Biochemist: The target is a DUF2513 domain-containing protein from Pseudomonas, or possibly one domain of it: MKRDKELALRMLQVVQENADTEGMDLAHLRGALPGRHGVWTAEMIYHLGLLVEAGYLSKKAATDIDPTTVQLTWAGHDLIEQLMK

The starting antibody Fv is: VH: DVQLQESGPSLVKPSQTLSLTCSVTGDSFSNYTWSWIRKFPGNRLEYMGYVSRSGRTSYNPSLKSRISITRDTSKNQYYLDLNSVTTEDTATYYCANTYDFYWGQGTLVTVSA VL: DIVLTQSPATLSVTPGNSVSLSCRASQSVKQILHWYQQKSHESPRLLIKYAKTLESGIPSRFSGSGSGTDFTLSINSVETEDFGMYFCQQAGQLPYTFGGGTKLEIK

Predicted starting complex, target first:
């Protein structure tokens, strides 16, 4: 699979606009993207994985009380600015 | 596509428990969070609560002592129990998936002596 | 609870004209605000998700804007099938809440 910089930018921007200090519910990130709700495509899984592994997003796994969340990192903010040039 | 269908009694007496079933067909059950929403006479909508895929629940505080939402994944069914109903609980009840925006057709439940 | 105030309560319009419907939140819901249409005897239909994202299969004459507390649903060149109730819903904070609705009717 090839990197899609537009998709990566869209994911980062959704988190930037919607996360609070505790991050953003991963289900809301999926919902804000086009396509069938609740279904993560292989491309979306791939890009989420790249962004988390590279340190642009951090991911906190679900507990019995809290959903899986994502948060934009400092590097993630920098990448948004870089991709928007 | 996902289809949701509410079923249960259309008439319930005050002080009894209102019990409804949501049957889900079409897609993988595991991808959805299941909600109950009701519409009162006069078009006011109230989010009642949900049960998640993992079984975690969240209830509207206005209903917390009276509401229970449960699931049976083997039957692709979700359930609403609302205890101690009054005539003010008369409404059209919908099952819905709030994250995925699927809604059932709704079922009118009247609470009357 | 976050209160969503929709205005106007009723909006009378001649088909072909454009309209805007308002939804104001009592506190920020960021962009986690959805717009539904509900016609008589039907279930709500999602139009706009996350303030501005058009749902698949919804005509492009529908659009959404806003963030935080002030949101707008716009319909360019209203068609006869657009008449009905419109609700906003927030999912930024539990419990999720709905606006009181705007009735769009023929003038």
């Amino acid at each position: 699979m090839k990197r899609d910089k537009e998709l990566a930018l869209r994911m980062l921007q959704v988190v930037q606009e919607n996360a609070d200090t505790e991050g953003m519910d991963l289900a809301h990130l999926r919902g804000a993207l086009p396509g069938r709700h609740g279904v993560w495509t292989a491309e979306m899984i791939y890009h989420l994985g790249l962004l988390v592994e590279a340190g642009y997003l951090s991911k906190k796994a679900a507990t019995d009380i809290d959903p899986t969340t994502v948060q934009l990192t400092w590097a993630g903010h920098d990448l948004i600015e870089q991709l928007m040039k | 596509d996902v289809q949701l269908q509410e079923s249960g009694p259309s008439l319930v007496k005050p002080s009894q428990t209102l019990s409804l079933t949501c049957s889900v067909t079409g897609d993988s059950f595991s991808n959805y969070t299941w909600s109950w929403i009701r519409k009162f006479p006069g078009n006011r909508l109230e989010y009642m609560g949900y049960v998640s895929r993992s079984g975690r629940t969240s209830y509207n505080p206005s209903l917390k002592s009276r509401i229970s939402i449960t699931r049976d994944t083997s039957k692709n069914q979700y359930y609403l129990d609302l205890n101690s109903v009054t005539t003010e609980d008369t409404a059209t009840y919908y099952c819905a998936n709030t994250y995925d925006f699927y809604w059932g057709q709704g079922t009118l439940v009247t609470v009357s002596a | 609870d976050i209160v969503l105030t929709q205005s106007p309560a009723t909006l009378s319009v001649t088909p072909g004209n454009s309209v805007s419907l308002s939804c104001r939140a009592s506190q920020s819901v960021k962009q986690i605000l959805h717009w539904y249409q509900q016609k008589s005897h039907e279930s709500p239909r999602l139009l706009i998700k996350y303030a501005k994202t058009l749902e698949s299969g919804i005509p492009s004459r529908f659009s959404g804007s806003g963030s935080g507390t002030d949101f707008t649903l716009s319909i360019n060149s209203v068609e006869t099938e657009d008449f009905g109730m419109y609700f906003c819903q927030q999912a930024g904070q539990l419990p999720y809440t709905f606006g009181g609705g705007t009735k769009l009717e023929i003038k």

Where is the site?

Structural biologist: It spans helical residues E17, N18, A27, H28, G31 and A32, and loop residues including L33, R36 to G38 and T63 to P67. Target residues go unprefixed, while H: and L: mark the antibody's heavy and light chains, each numbered sequentially. All structures and binding effects here are predicted, not measured in a laboratory.

Biochemist: What does H:Y32K/H:Y99I do, in CDR-H1 and CDR-H3?

Structural biologist: Neither tyrosine has definable contacts, since the starting antibody has no reliable placement. The modelled interaction gets much stronger, making this the working design. H:I99 rests against A27, while H:K32 finds no consistent partner. An aliphatic side chain may suit that alanine, but either mutation could be responsible.

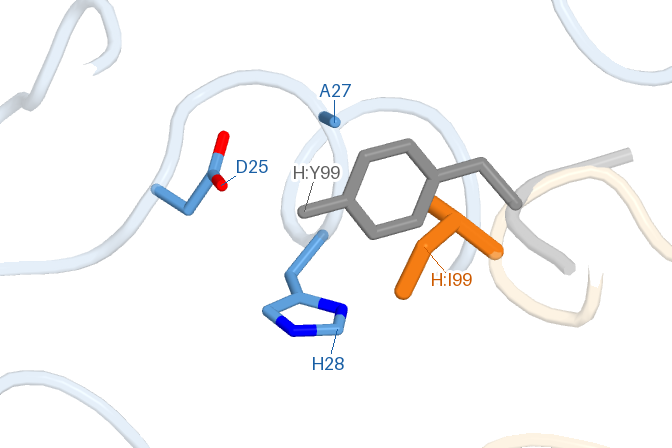
H:Y99I beside D25, A27 and H28, with the old side chain gray, the new one orange and target residues blue. In every panel, a dashed line is a polar contact in that particular model; the discussion ignores those that don't recur across predictions.

Biochemist: And H:S54T, where the CDR-H2 serine grazes D64?

Structural biologist: It is expected to hurt, and is dropped. The pose becomes uncertain, perhaps because threonine's extra methyl is awkward beside that target loop.

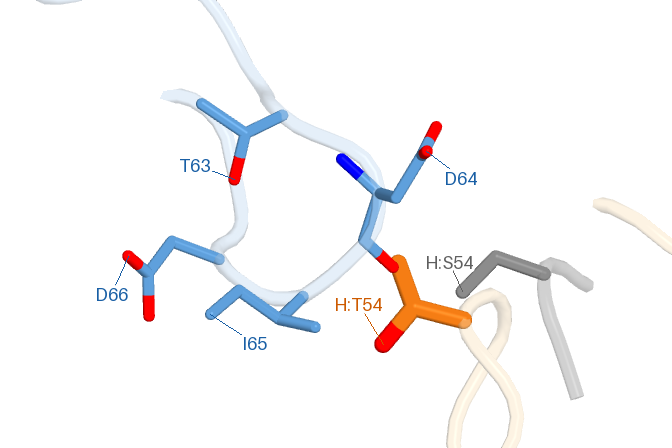
H:S54T near T63, D64, I65 and D66.

Biochemist: What about L:T53S/L:A91S? The CDR-L2 threonine has no regular partner, and the CDR-L3 alanine's backbone hydrogen-bonds to H28.

Structural biologist: The modelled interaction strengthens, so both stay. L:S91 keeps that bond and L:S53 brushes A32, although H:D27 loses a salt bridge to R36. These contacts don't readily explain the gain.

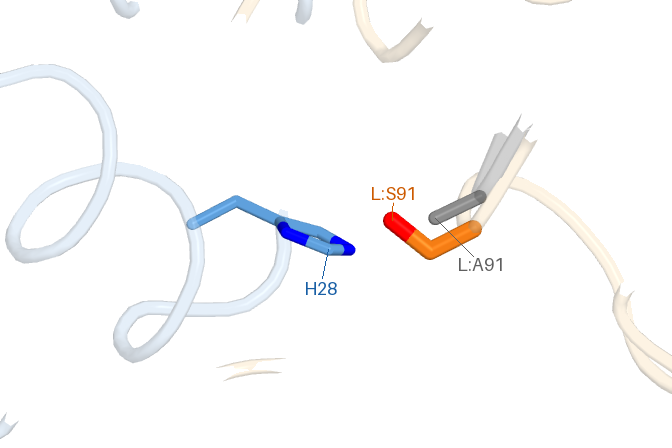
L:A91S next to H28.

Biochemist: Take L:I32Y/L:Y50K. In CDR-L1, L:I32 lies against N18 and H28; in CDR-L2, L:Y50 hydrogen-bonds to H28 and covers H28, G31 and A32.

Structural biologist: The modelled interaction gets far weaker, and both are discarded. No dependable pose remains. Tyrosine may crowd the isoleucine's space, and lysine lacks a flat ring to lay on the helix, but their effects can't be separated.

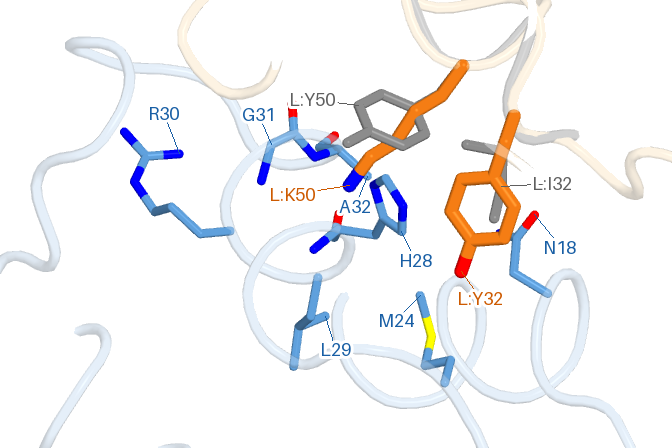
L:I32Y/L:Y50K overlaid on the earlier pose, with N18, M24 and H28 to A32.

Biochemist: How does L:S91H fare, given that serine's backbone bond to H28?

Structural biologist: It is expected to hurt badly, so serine stays. Yet histidine keeps the bond and packs against H28, and L:Y50 gains a hydrogen bond to the H28 backbone. The contacts don't account for the loss; possibly the ring is too bulky here.

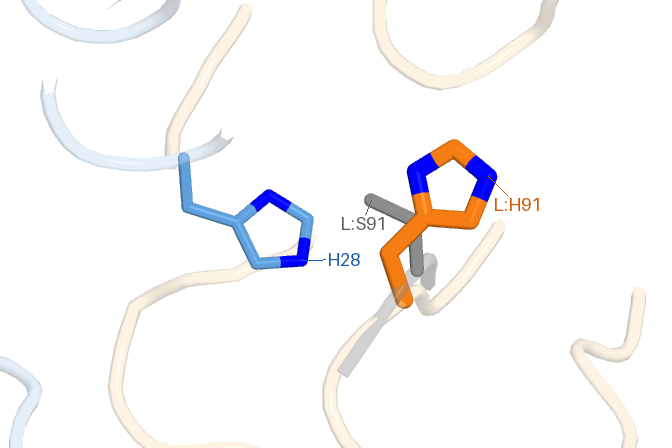
L:S91H alongside H28.

Biochemist: L:Q93, also in CDR-L3, holds no lasting contact. What happens with L:Q93R?

Structural biologist: The modelled interaction gets stronger, and arginine joins the working design. It has no lasting contact either, but L:Q31 gains a hydrogen bond to E17. The effect may be indirect, or reflect positive charge suiting a site with several acidic residues.

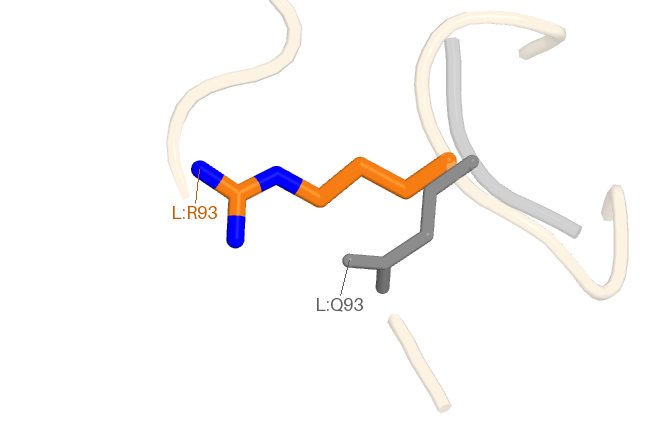
L:Q93R, with no target residue near enough to draw.

Biochemist: And L:K30F/L:S91G? The CDR-L1 lysine leans on N18, and the serine has its backbone bond to H28.

Structural biologist: The modelled interaction is about unchanged, and neither is adopted. The antibody sits differently, with L:F30 against R10 and L:G91 skimming G31 and A32, so this says little about either mutation in the previous pose.

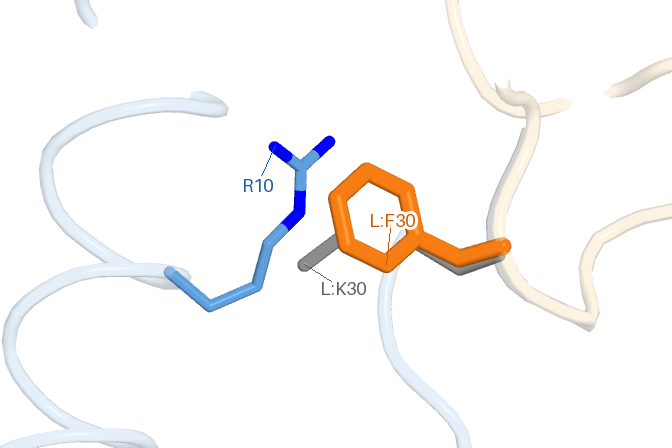
L:K30F near R10, with the old binder overlaid on the new pose.

Biochemist: What of L:Y50F, at the tyrosine that hydrogen-bonds to H28 and packs along the helix?

Structural biologist: It is expected to hurt greatly, so tyrosine remains. The mutant has no trustworthy placement. Only the hydroxyl is removed, suggesting that its bond to H28 anchors the interface. Lysine, in the earlier pair, lacks that group too.

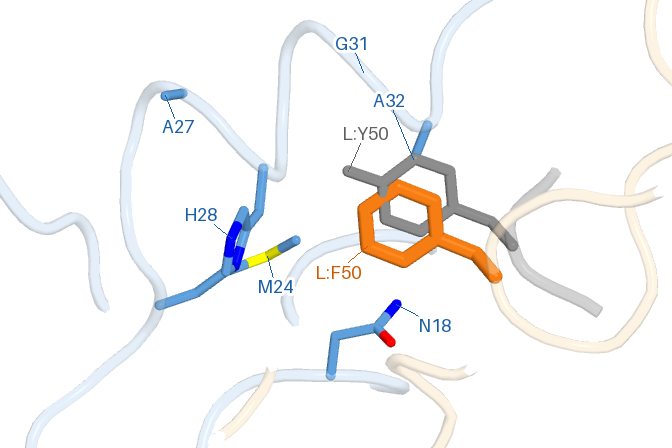
L:Y50F with N18, M24, A27, H28, G31 and A32.

Biochemist: Consider H:N31T/H:D100T. The CDR-H1 asparagine has no fixed partner, and the CDR-H3 aspartate sits against G38.

Structural biologist: The modelled interaction weakens, and the pair is left behind. H:T31 is likewise unengaged and H:T100 only grazes H37 and G38, though H:F29 picks up V39. Looser packing at G38 is a plausible cause, but it isn't isolated.

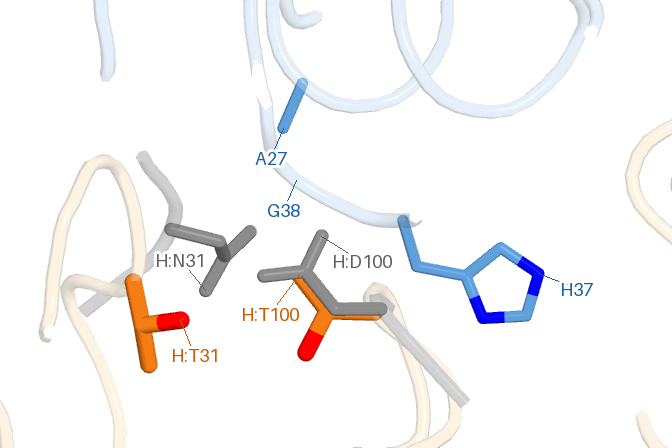
H:N31T/H:D100T with A27, H37 and G38.

Biochemist: At this point H:I99 only lightly touches A27 and H28. What does H:I99L do?

Structural biologist: It is expected to help, and is carried forward. Leucine settles against A27, although H:R56 loses a hydrogen bond to the D64 backbone. Branching one carbon farther out probably lets it meet the alanine's methyl better.

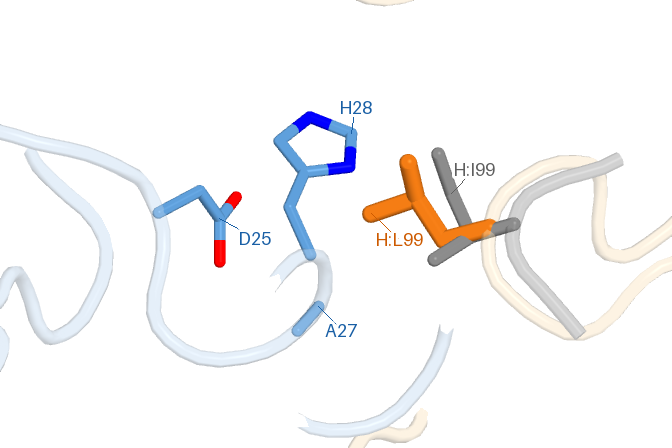
H:I99L beside D25, A27 and H28.

Biochemist: And H:S28E/L:K30V? The CDR-H1 serine has no stable contact, while the lysine rests on N18.

Structural biologist: The modelled interaction becomes much weaker, so neither stays. H:E28 finds no partner and L:V30 still meets N18, but two hydrogen bonds vanish: the L:Q31 backbone to N18, and framework L:K49 to the L33 backbone. The light chain may have shifted, or the more negative charge may be unwelcome.

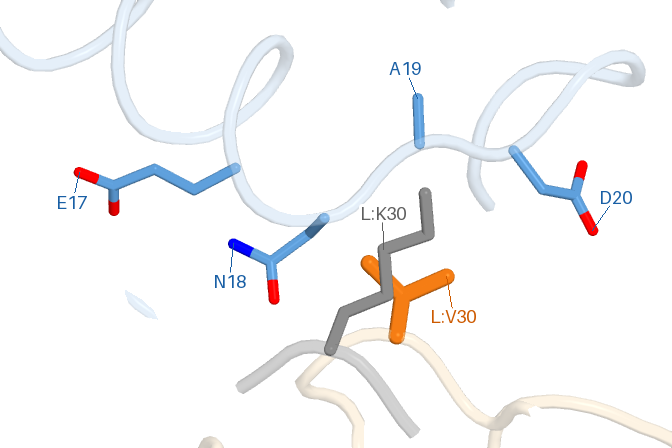
L:K30V near E17, N18, A19 and D20.

Biochemist: What about H:F29L/L:E55G? The CDR-H1 phenylalanine now contacts G38, and the CDR-L2 glutamate packs against H37 and hydrogen-bonds to it.

Structural biologist: This mutant is expected to hurt considerably and is set aside. Neither replacement holds the target, and H:L99, H:D100 and H:Y102 lose their packing against A27, G38 and H37, respectively. Shortening both side chains seems to release that loop, and CDR-H3's grip with it.

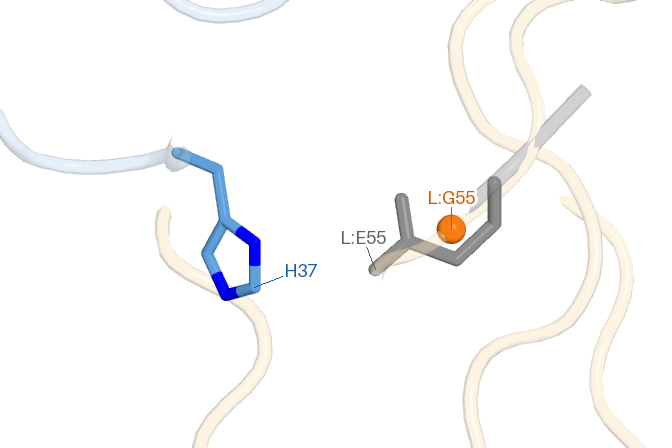
L:E55G next to H37.

Biochemist: How about H:L99I/H:D100E, where leucine meets A27 and aspartate meets G38?

Structural biologist: The modelled interaction gets weaker, so the working design stands. H:E100 still reaches G38, but H:I99 merely skims A27 and H28, and H:R56 comes off D64. Reversing the leucine mutation probably contributes, leaving glutamate's own effect unclear.

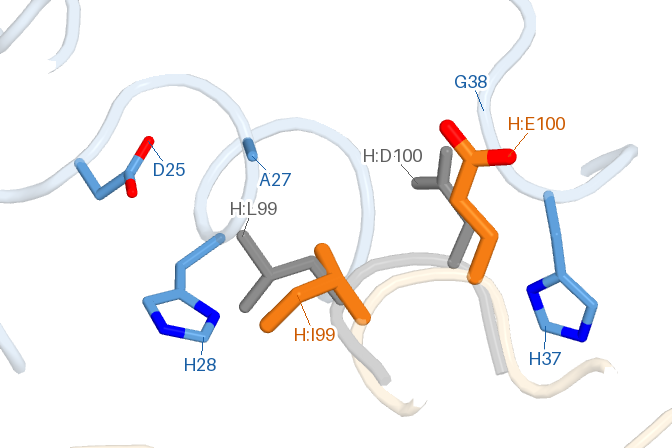
H:L99I/H:D100E with D25, A27, H28, H37 and G38.

Biochemist: And L:Q31F? That CDR-L1 glutamine lies against E17, with a backbone hydrogen bond to N18.

Structural biologist: It is expected to hurt severely, and glutamine is retained. Phenylalanine packs against N18 without that bond. H:D100 gains a backbone bond to H37 and L:K30 reaches D20, but L:I32 leaves N18, and L:K49 and L:E55 lose their packing on H37. A bulky nonpolar ring at this polar edge may displace the light chain.

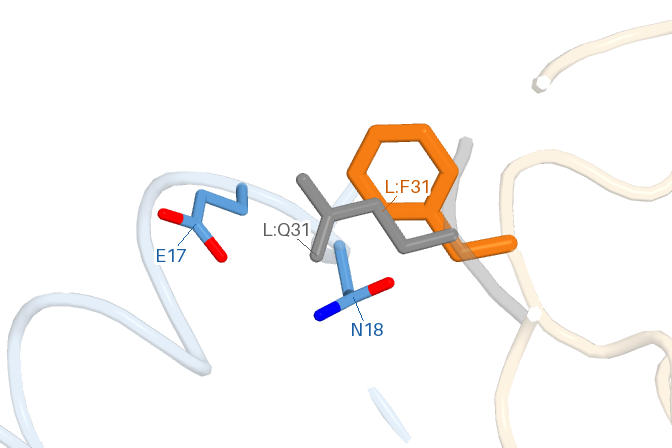
L:Q31F beside E17 and N18.

Biochemist: What does H:S58N/H:T98I do? Neither original residue, in CDR-H2 and CDR-H3, consistently touches the target.

Structural biologist: The modelled interaction gets stronger, and both are kept. The replacements don't engage it consistently either, so contacts offer no explanation; an effect on loop shape is conceivable.

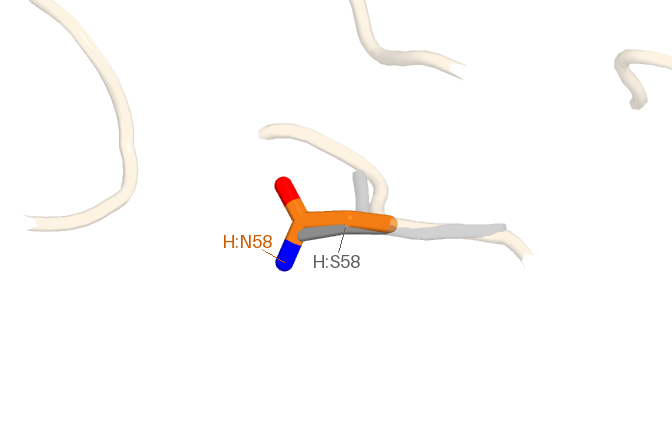
H:S58N, with no target residue within drawing range.

Biochemist: Which design comes out best overall?

Structural biologist: That last mutant, carrying H:Y32K/H:S58N/H:T98I/H:Y99L and L:T53S/L:A91S/L:Q93R. Its modelled interaction is far stronger than the starting antibody's, with a confidently predicted interface. Its sequence is: VH: DVQLQESGPSLVKPSQTLSLTCSVTGDSFSNKTWSWIRKFPGNRLEYMGYVSRSGRTNYNPSLKSRISITRDTSKNQYYLDLNSVTTEDTATYYCANILDFYWGQGTLVTVSA VL: DIVLTQSPATLSVTPGNSVSLSCRASQSVKQILHWYQQKSHESPRLLIKYAKSLESGIPSRFSGSGSGTDFTLSINSVETEDFGMYFCQQSGRLPYTFGGGTKLEIK

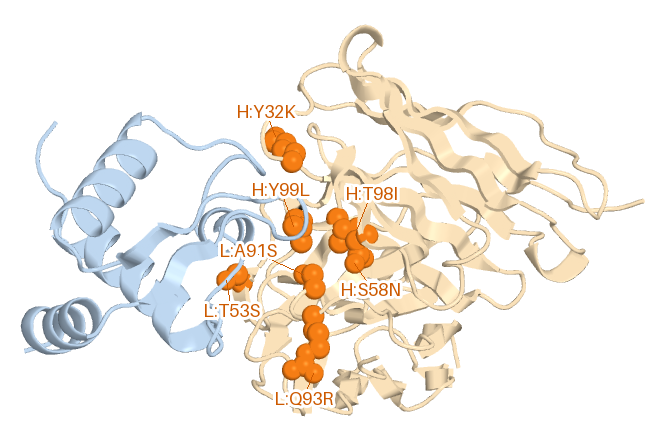
The whole final complex, target pale blue and binder pale orange, with side chains that differ from the start as orange spheres.

Biochemist: So what does this target want from a binder?

Structural biologist: Around H28, the predictions favor tyrosine at L:50, hydroxyl included, aliphatic packing from L:I32, and a small residue such as serine at L:91, bonding through its backbone. At A27 they prefer leucine to isoleucine at H:99. At N18 they favor keeping L:K30 and the polar L:Q31.

The H37 and G38 loop takes hydrogen bonds from L:E55, H:Y102 and H:K32, and packing from H:D100 and H:F101. L:K49 bonds to the G31 and L33 backbone, and H:R56 lies along D64 to P67. Several of these are never varied alone, so their individual importance is uncertain.

The predictions disfavor phenylalanine at L:50 or L:31, histidine at L:91, threonine at H:54, and shortening H:F29 and L:E55 together. Extra contacts alone are a poor guide, while residues without steady contact, such as L:R93, can still strengthen the modelled interaction.